# Fitting a nanobody to the charged face of a MoaD/ThiS family protein

Charged side chains are comfortable in water, so a binder that covers them must repay the hydration they lose. That is the problem posed by this MoaD/ThiS family protein, whose site combines a helix rich in glutamate and arginine with neighbouring loops. Every structure and binding effect here is a model's prediction, untested at the bench.

Target: MAEVRFLGAIRKAAGMATFGIDAASVEELLERLRRLMGAAFQEFVFQGEEIQRDVEVAVNGRRISFLGGPTSALSPFDQVTLSINGLRGFPGASSSADDADRYG

Starting nanobody: EVQLVESGGGVVQPGGSLRLSCAASGFTVSDRSMYWYRQAAGIERELIASIFNSGNIDQVDSVKGRFTISRDNSENTMYLQMNSLRAEDTGLYYCATLNWTGTTWSRVWGQGTLVTVSS

A model of the two together, with the target as the first chain:
Amino acid sequence: MAEVRFLGAIRKAAGMATFGIDAASVEELLERLRRLMGAAFQEFVFQGEEIQRDVEVAVNGRRISFLGGPTSALSPFDQVTLSINGLRGFPGASSSADDADRYG
Amino acid sequence: EVQLVESGGGVVQPGGSLRLSCAASGFTVSDRSMYWYRQAAGIERELIASIFNSGNIDQVDSVKGRFTISRDNSENTMYLQMNSLRAEDTGLYYCATLNWTGTTWSRVWGQGTLVTVSS
Repeated sequence: MAEVRFLGAIRKAAGMATFGIDAASVEELLERLRRLMGAAFQEFVFQGEEIQRDVEVAVNGRRISFLGGPTSALSPFDQVTLSINGLRGFPGASSSADDADRYG
Repeated sequence: EVQLVESGGGVVQPGGSLRLSCAASGFTVSDRSMYWYRQAAGIERELIASIFNSGNIDQVDSVKGRFTISRDNSENTMYLQMNSLRAEDTGLYYCATLNWTGTTWSRVWGQGTLVTVSS
């Protein structure tokens, strides 16, 4: 069972710091998280069934872009971190009722 | 280029069976997670079954025990065996996979195949 750590603004949306989940790959883990977590988390981390572009996923401190992307394998006791890499990661910056302006 | 082509849809009576196929090109079906969706008229697409690259399978409750997802690496094809079909299973069925660009995920869809369950 891998441990998911929710960082920064994602931690607020999840309402918890960590969550244990059974999955053999990052893609499997994300699909199961989407279905298990509440609506606030779903809307913050996902756009429909796709993870939002500014969500960073790492396994044991390494970004999945360095490991093989969404099919990256997970072992028991792996630590998967979710964080925001961008403006939505700052408290109050992207969570206001904004018109989705991304900055230039 | 990653492409998906569905086939096997048709008209069937309630209680009948159909097998849908999703022929893949540009990747090997065992290297990626693949998905079946269905779309009833006037409703958004609904994910109904997943087969992950690990071989693990998830299904929604409404199809559990009736539908079986599988893949055949030699044919580079994913299948959906649909048994005990009901009127509410009528809809357009799509297969999909996620395409990883190195920085973002995008979804690749087939064109869809129509399943009509009519009494």

Numbering runs sequentially along each chain and follows no antibody scheme. All swaps are in the binder, and each variant is compared with the parent, the best design so far.

## 1. S106R

In CDR3, S106 grazes the target's E50. The sequence containing S106R is predicted to bind about as tightly as the parent, which stays. The arginine lies near the target's R53, a like charge, and finds no evident partner.

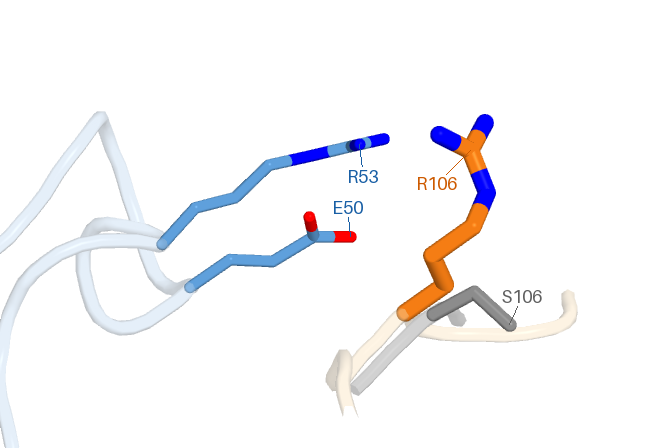
S106R beside target E50 and R53, with the old side chain gray, the new one orange and target residues blue. Only one of the repeated predictions is pictured each time, with dashes for its possible hydrogen bonds; the text goes by what most predictions agree on, which may be fewer bonds.

## 2. D31S

D31, in CDR1, just reaches the target's T71. Under D31S, the modelled interface becomes neither stronger nor weaker, and the swap is dropped. Serine makes no lasting contact, which suggests a peripheral position. Salt bridges from binder D58 to target R35 and binder R107 to target E49 disappear without apparent cost.

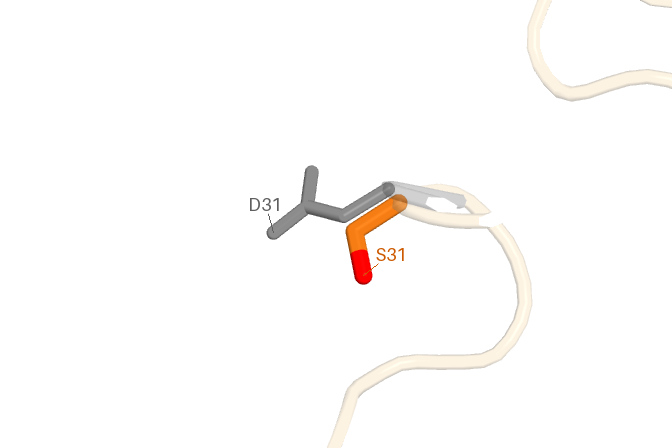
D31S, with no target residue near enough to draw.

## 3. T101S

T101 sits in CDR3 without a steady target partner. The T101S change leaves predicted affinity about the same, so the parent stands. Serine is equally unengaged. The model loses binder Y35's hydrogen bond to target E27 and binder R107's bridge to target E49, a reminder that contacts can shift without changing the outcome.

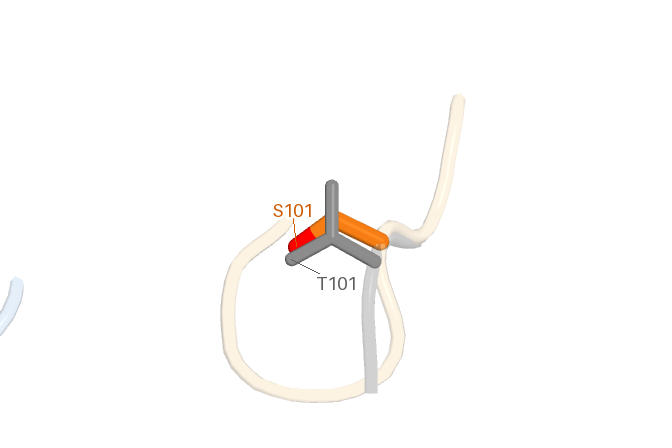
T101S, with no target residue within drawing range.

## 4. T104V

CDR3's T104 brushes the target's R53. With T104V, the binder is expected to hold about as tightly, and the parent is retained. Valine brushes the same residue, so the hydroxyl seems dispensable. Elsewhere, binder D58 and Q59 gain contacts with the target helix, while salt bridges to target R35 and E49 lapse.

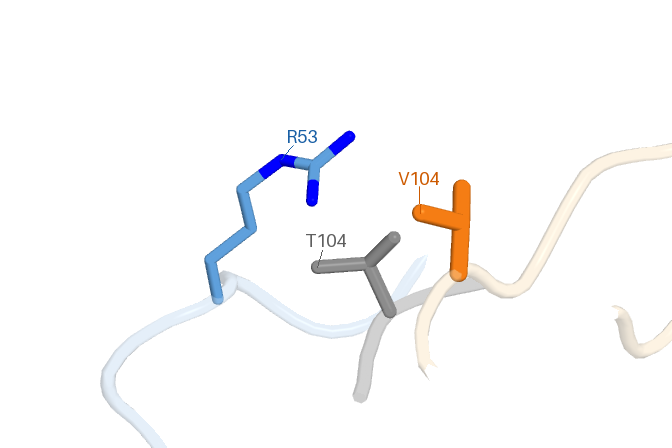
T104V beside target R53.

## 5. S33H

S33, in CDR1, rests against the target's E27 and hydrogen-bonds to it. Under S33H, the predicted interface becomes weaker, so serine stays. The model cannot place this variant reliably, but a plausible reading is that an imidazole ring is too bulky so close to the glutamate.

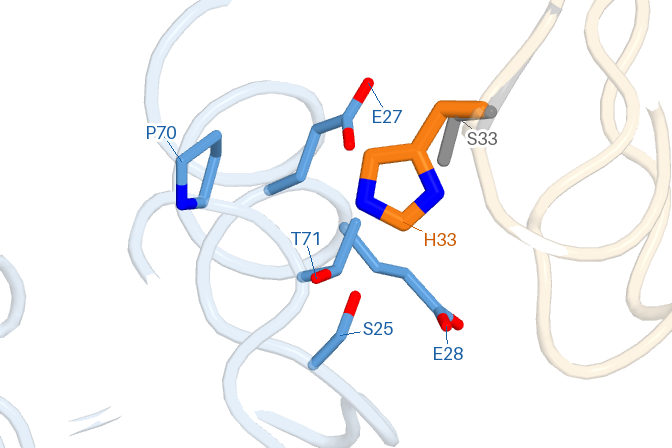
S33H laid onto the parent's pose, with target S25, E27, E28, P70 and T71.

## 6. L98Y/T104V

Within CDR3, L98 leans on target E27, and T104 skims target R53. The L98Y/T104V change does not appreciably alter computed affinity, and neither swap is kept. Tyrosine hydrogen-bonds to the backbone of target E49, while valine still skims R53. Binder L47 and D58 gain packing against target E31 and R32, respectively, but binder R107 loses its salt bridge, so gains and losses may cancel.

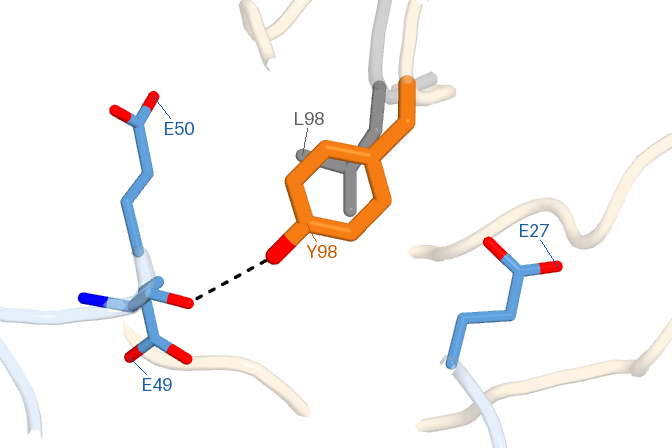
L98Y with target E27, E49 and E50.

## 7. D58E

CDR2's D58 forms salt bridges with the target's R32 and R35 and lies against the latter. The sequence containing D58E is predicted to bind more loosely and is set aside. No dependable pose emerges. Because the charge is unchanged, the likely trouble is geometry: an extra methylene may push the carboxylate out of position.

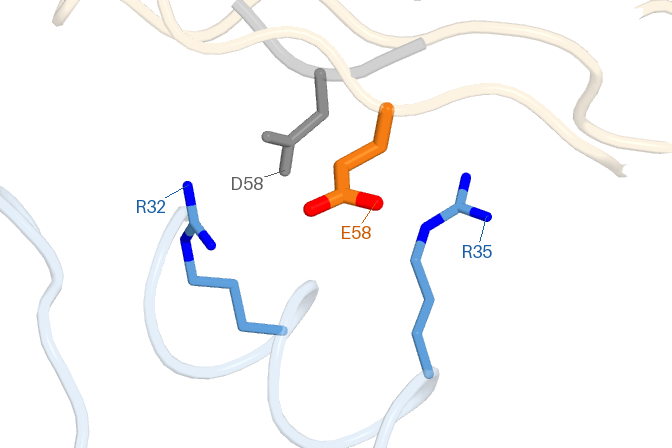
D58E with target R32 and R35.

## 8. Y35D/N56R

Y35, in CDR1, hydrogen-bonds to target E27, while CDR2's N56 touches and hydrogen-bonds to target E28. Under Y35D/N56R, the interface is expected to weaken, and the parent stays. The new contacts are uncertain. Aspartate could repel E27, or arginine could be too long despite its complementary charge, but this pair cannot separate those explanations.

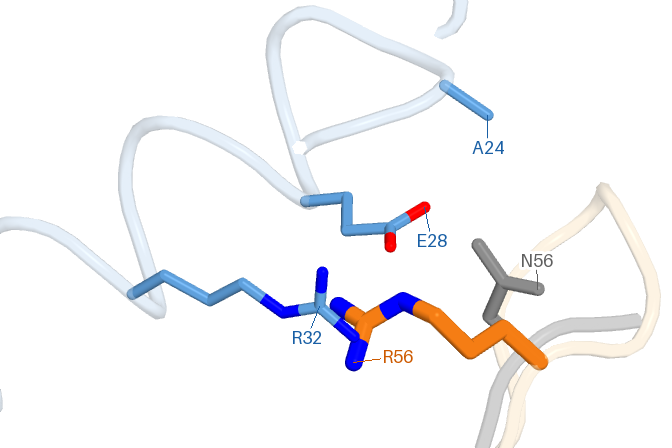
N56R laid onto the parent's pose, with target A24, E28 and R32.

## 9. S54N

S54, in CDR2, hydrogen-bonds to the target's E28. The S54N change decreases predicted affinity and is discarded. With no trustworthy pose, we can only infer that the larger amide fits poorly where a short hydroxyl sits, even though both can donate hydrogen bonds.

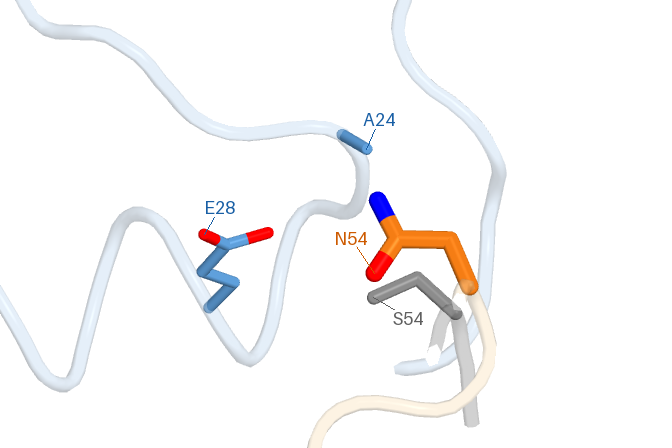
S54N with target A24 and E28.

## 10. W100S

CDR3's W100 lies across the target's S65, G69 and P70. The sequence containing W100S binds more loosely in the model, so tryptophan remains. The variant's placement is unresolved. Glycine and proline offer a surface that a broad ring can cover, and serine is probably too small to do so.

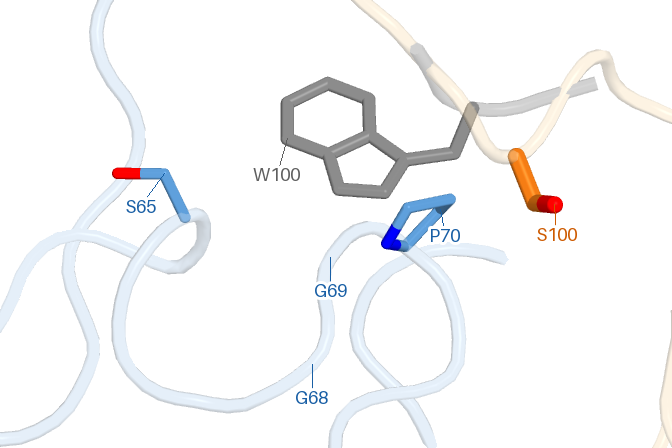
W100S laid onto the parent's pose, with target S65, G68, G69 and P70.

## 11. D58I

The parent's D58 pairs its charge with target R32 and R35. Under D58I, the predicted interface becomes stronger, and this variant becomes the parent. Isoleucine nestles against target E31, R32 and R35, and binder F52 gains contact with target E27. Binder Y37 and S54 lose hydrogen bonds, and binder S33 loses some packing.

Arginine and glutamate have hydrocarbon stems beneath their charged tips. Covering those stems may be worth more than exposed salt bridges, which compete with water. That reading also fits D58E, where keeping the charge is not enough.

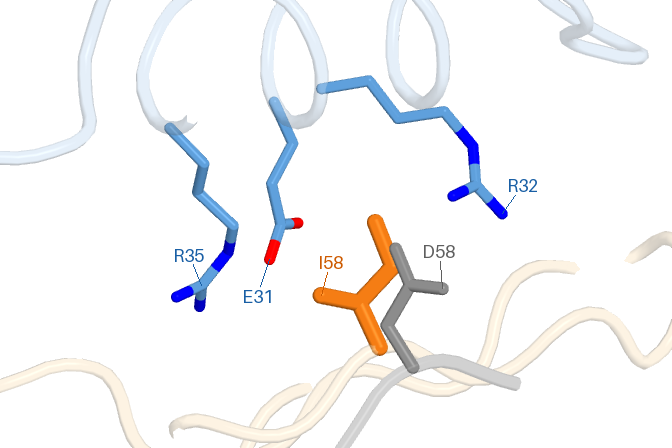
D58I with target E31, R32 and R35.

## 12. S33G/S106R

Binder S33 hydrogen-bonds to target E27, and binder S106 lightly touches target E50. The S33G/S106R change increases predicted affinity, and both swaps carry forward. Glycine bonds to E27 through its backbone, while arginine has no stable contact.

Since S106R alone makes little difference in the starting design, glycine is the likelier contributor, though it is not tested alone. Removing the side chain may ease the glutamate's approach to the backbone, consistent with histidine's poorer showing.

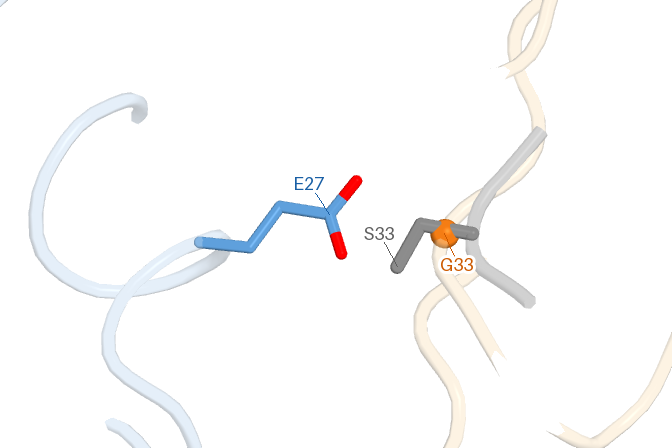
S33G with target E27.

## 13. F52K/G102S

CDR2's F52 covers target E27, E28 and E31, while CDR3's G102 grazes target S65. The sequence containing F52K/G102S is predicted to bind far more loosely and is rejected. The model settles on no clear pose. Lysine's charge may be a poor replacement for a ring spanning the glutamate stems, but serine could also distort CDR3, so neither swap can take the blame alone.

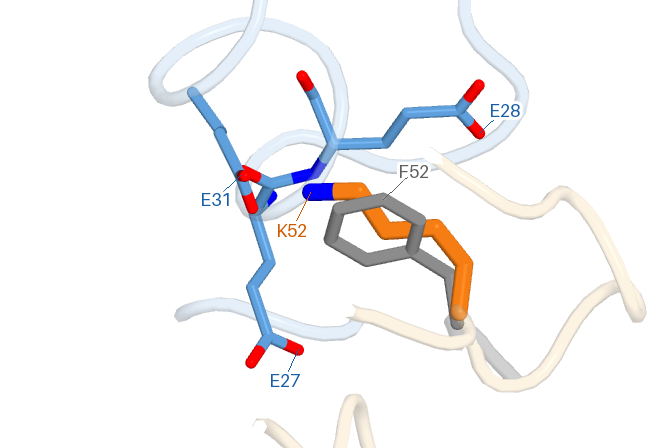
F52K laid onto the parent's pose, with target E27, E28 and E31.

## 14. W105I

W105, in CDR3, contacts a nonpolar target patch made of V26, L30, I51, I64 and P70. Under W105I, the computed interface becomes stronger, giving a new parent. Isoleucine retains only P70, while binder W100 trades target S65 for T71. These contacts do not explain the gain, though a smaller side chain might let the loop settle more comfortably.

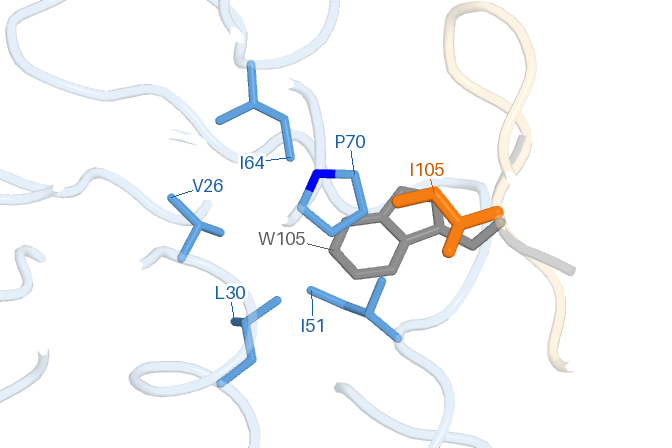
W105I with target V26, L30, I51, I64 and P70.

## 15. N53T/R106P

CDR2's N53 brushes target S25 and T71, and CDR3's R106 now brushes target E50. The N53T/R106P change lowers expected affinity, so the parent holds. Threonine skims target S25 and E27, and proline stays near E50. Binder W100 and I105 gain some packing, but W100 leaves target T71, binder L47 leaves target E49, and binder S50 loses its hydrogen bond to target E31. Either swap could drive this rearrangement.

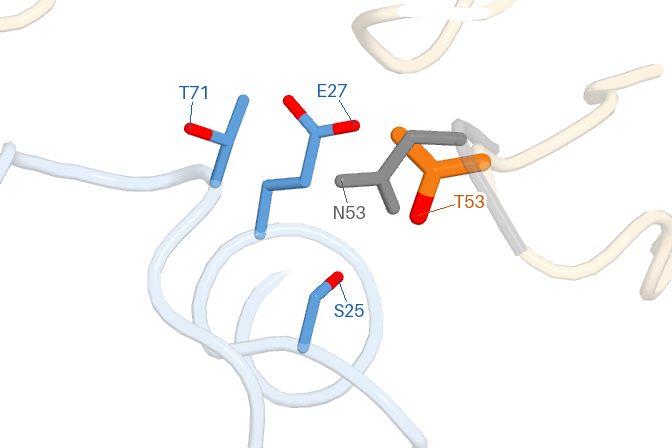
N53T with target S25, E27 and T71.

## 16. N53S

Here binder N53, with its glancing contacts to target S25 and T71, changes alone. The sequence containing N53S is predicted to bind more loosely and is not kept. Serine only just reaches target E27. Such faint contacts explain little, although both variants at this position are consistent with asparagine supporting the shape of CDR2.

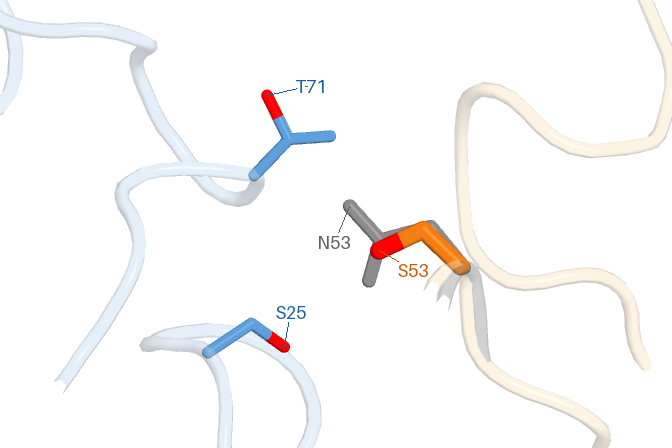
N53S with target S25 and T71.

## What this target wants

The best design carries S33G/D58I/W105I/S106R. Its predicted binding is far better than the start's, and its interface is modelled with moderate confidence.

Final nanobody: EVQLVESGGGVVQPGGSLRLSCAASGFTVSDRGMYWYRQAAGIERELIASIFNSGNIIQVDSVKGRFTISRDNSENTMYLQMNSLRAEDTGLYYCATLNWTGTTIRRVWGQGTLVTVSS

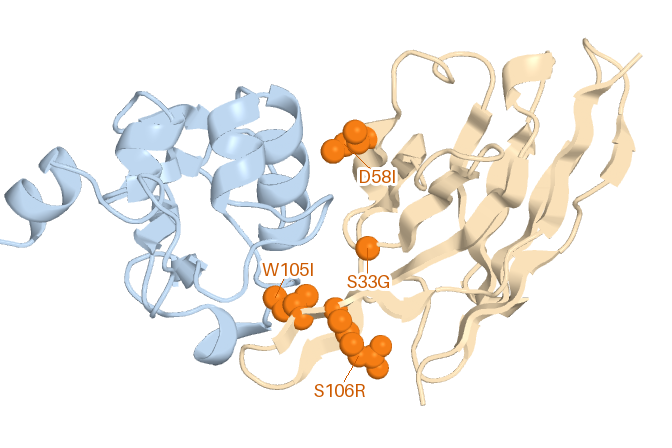
The final complex, with the target pale blue, the binder pale orange and side chains that differ from the start as orange spheres.

The predictions favor covering the target's charged helix with nonpolar binder side chains: aromatic F52 and aliphatic L47, I58 and L98. Around them, the binder's G33 backbone, Y35, S50 and N56 donate hydrogen bonds to target E27, E28 and E31. At the loops, binder W100 and I105 cover target P70, while binder Y37 and R107 engage the target's E49–E50 stretch.

On the binder, the model prefers minimal bulk at 33, asparagine at 53, serine at 54, a large ring at 100, and isoleucine at 58 and 105. Positions 31, 101, 104 and 106 tolerate the single swaps tried. The predictions argue against crowding 33, lengthening the acid at 58 or shrinking 100, and, less certainly because the swaps come in pairs, against charges at 35, 52 and 56 or proline at 106.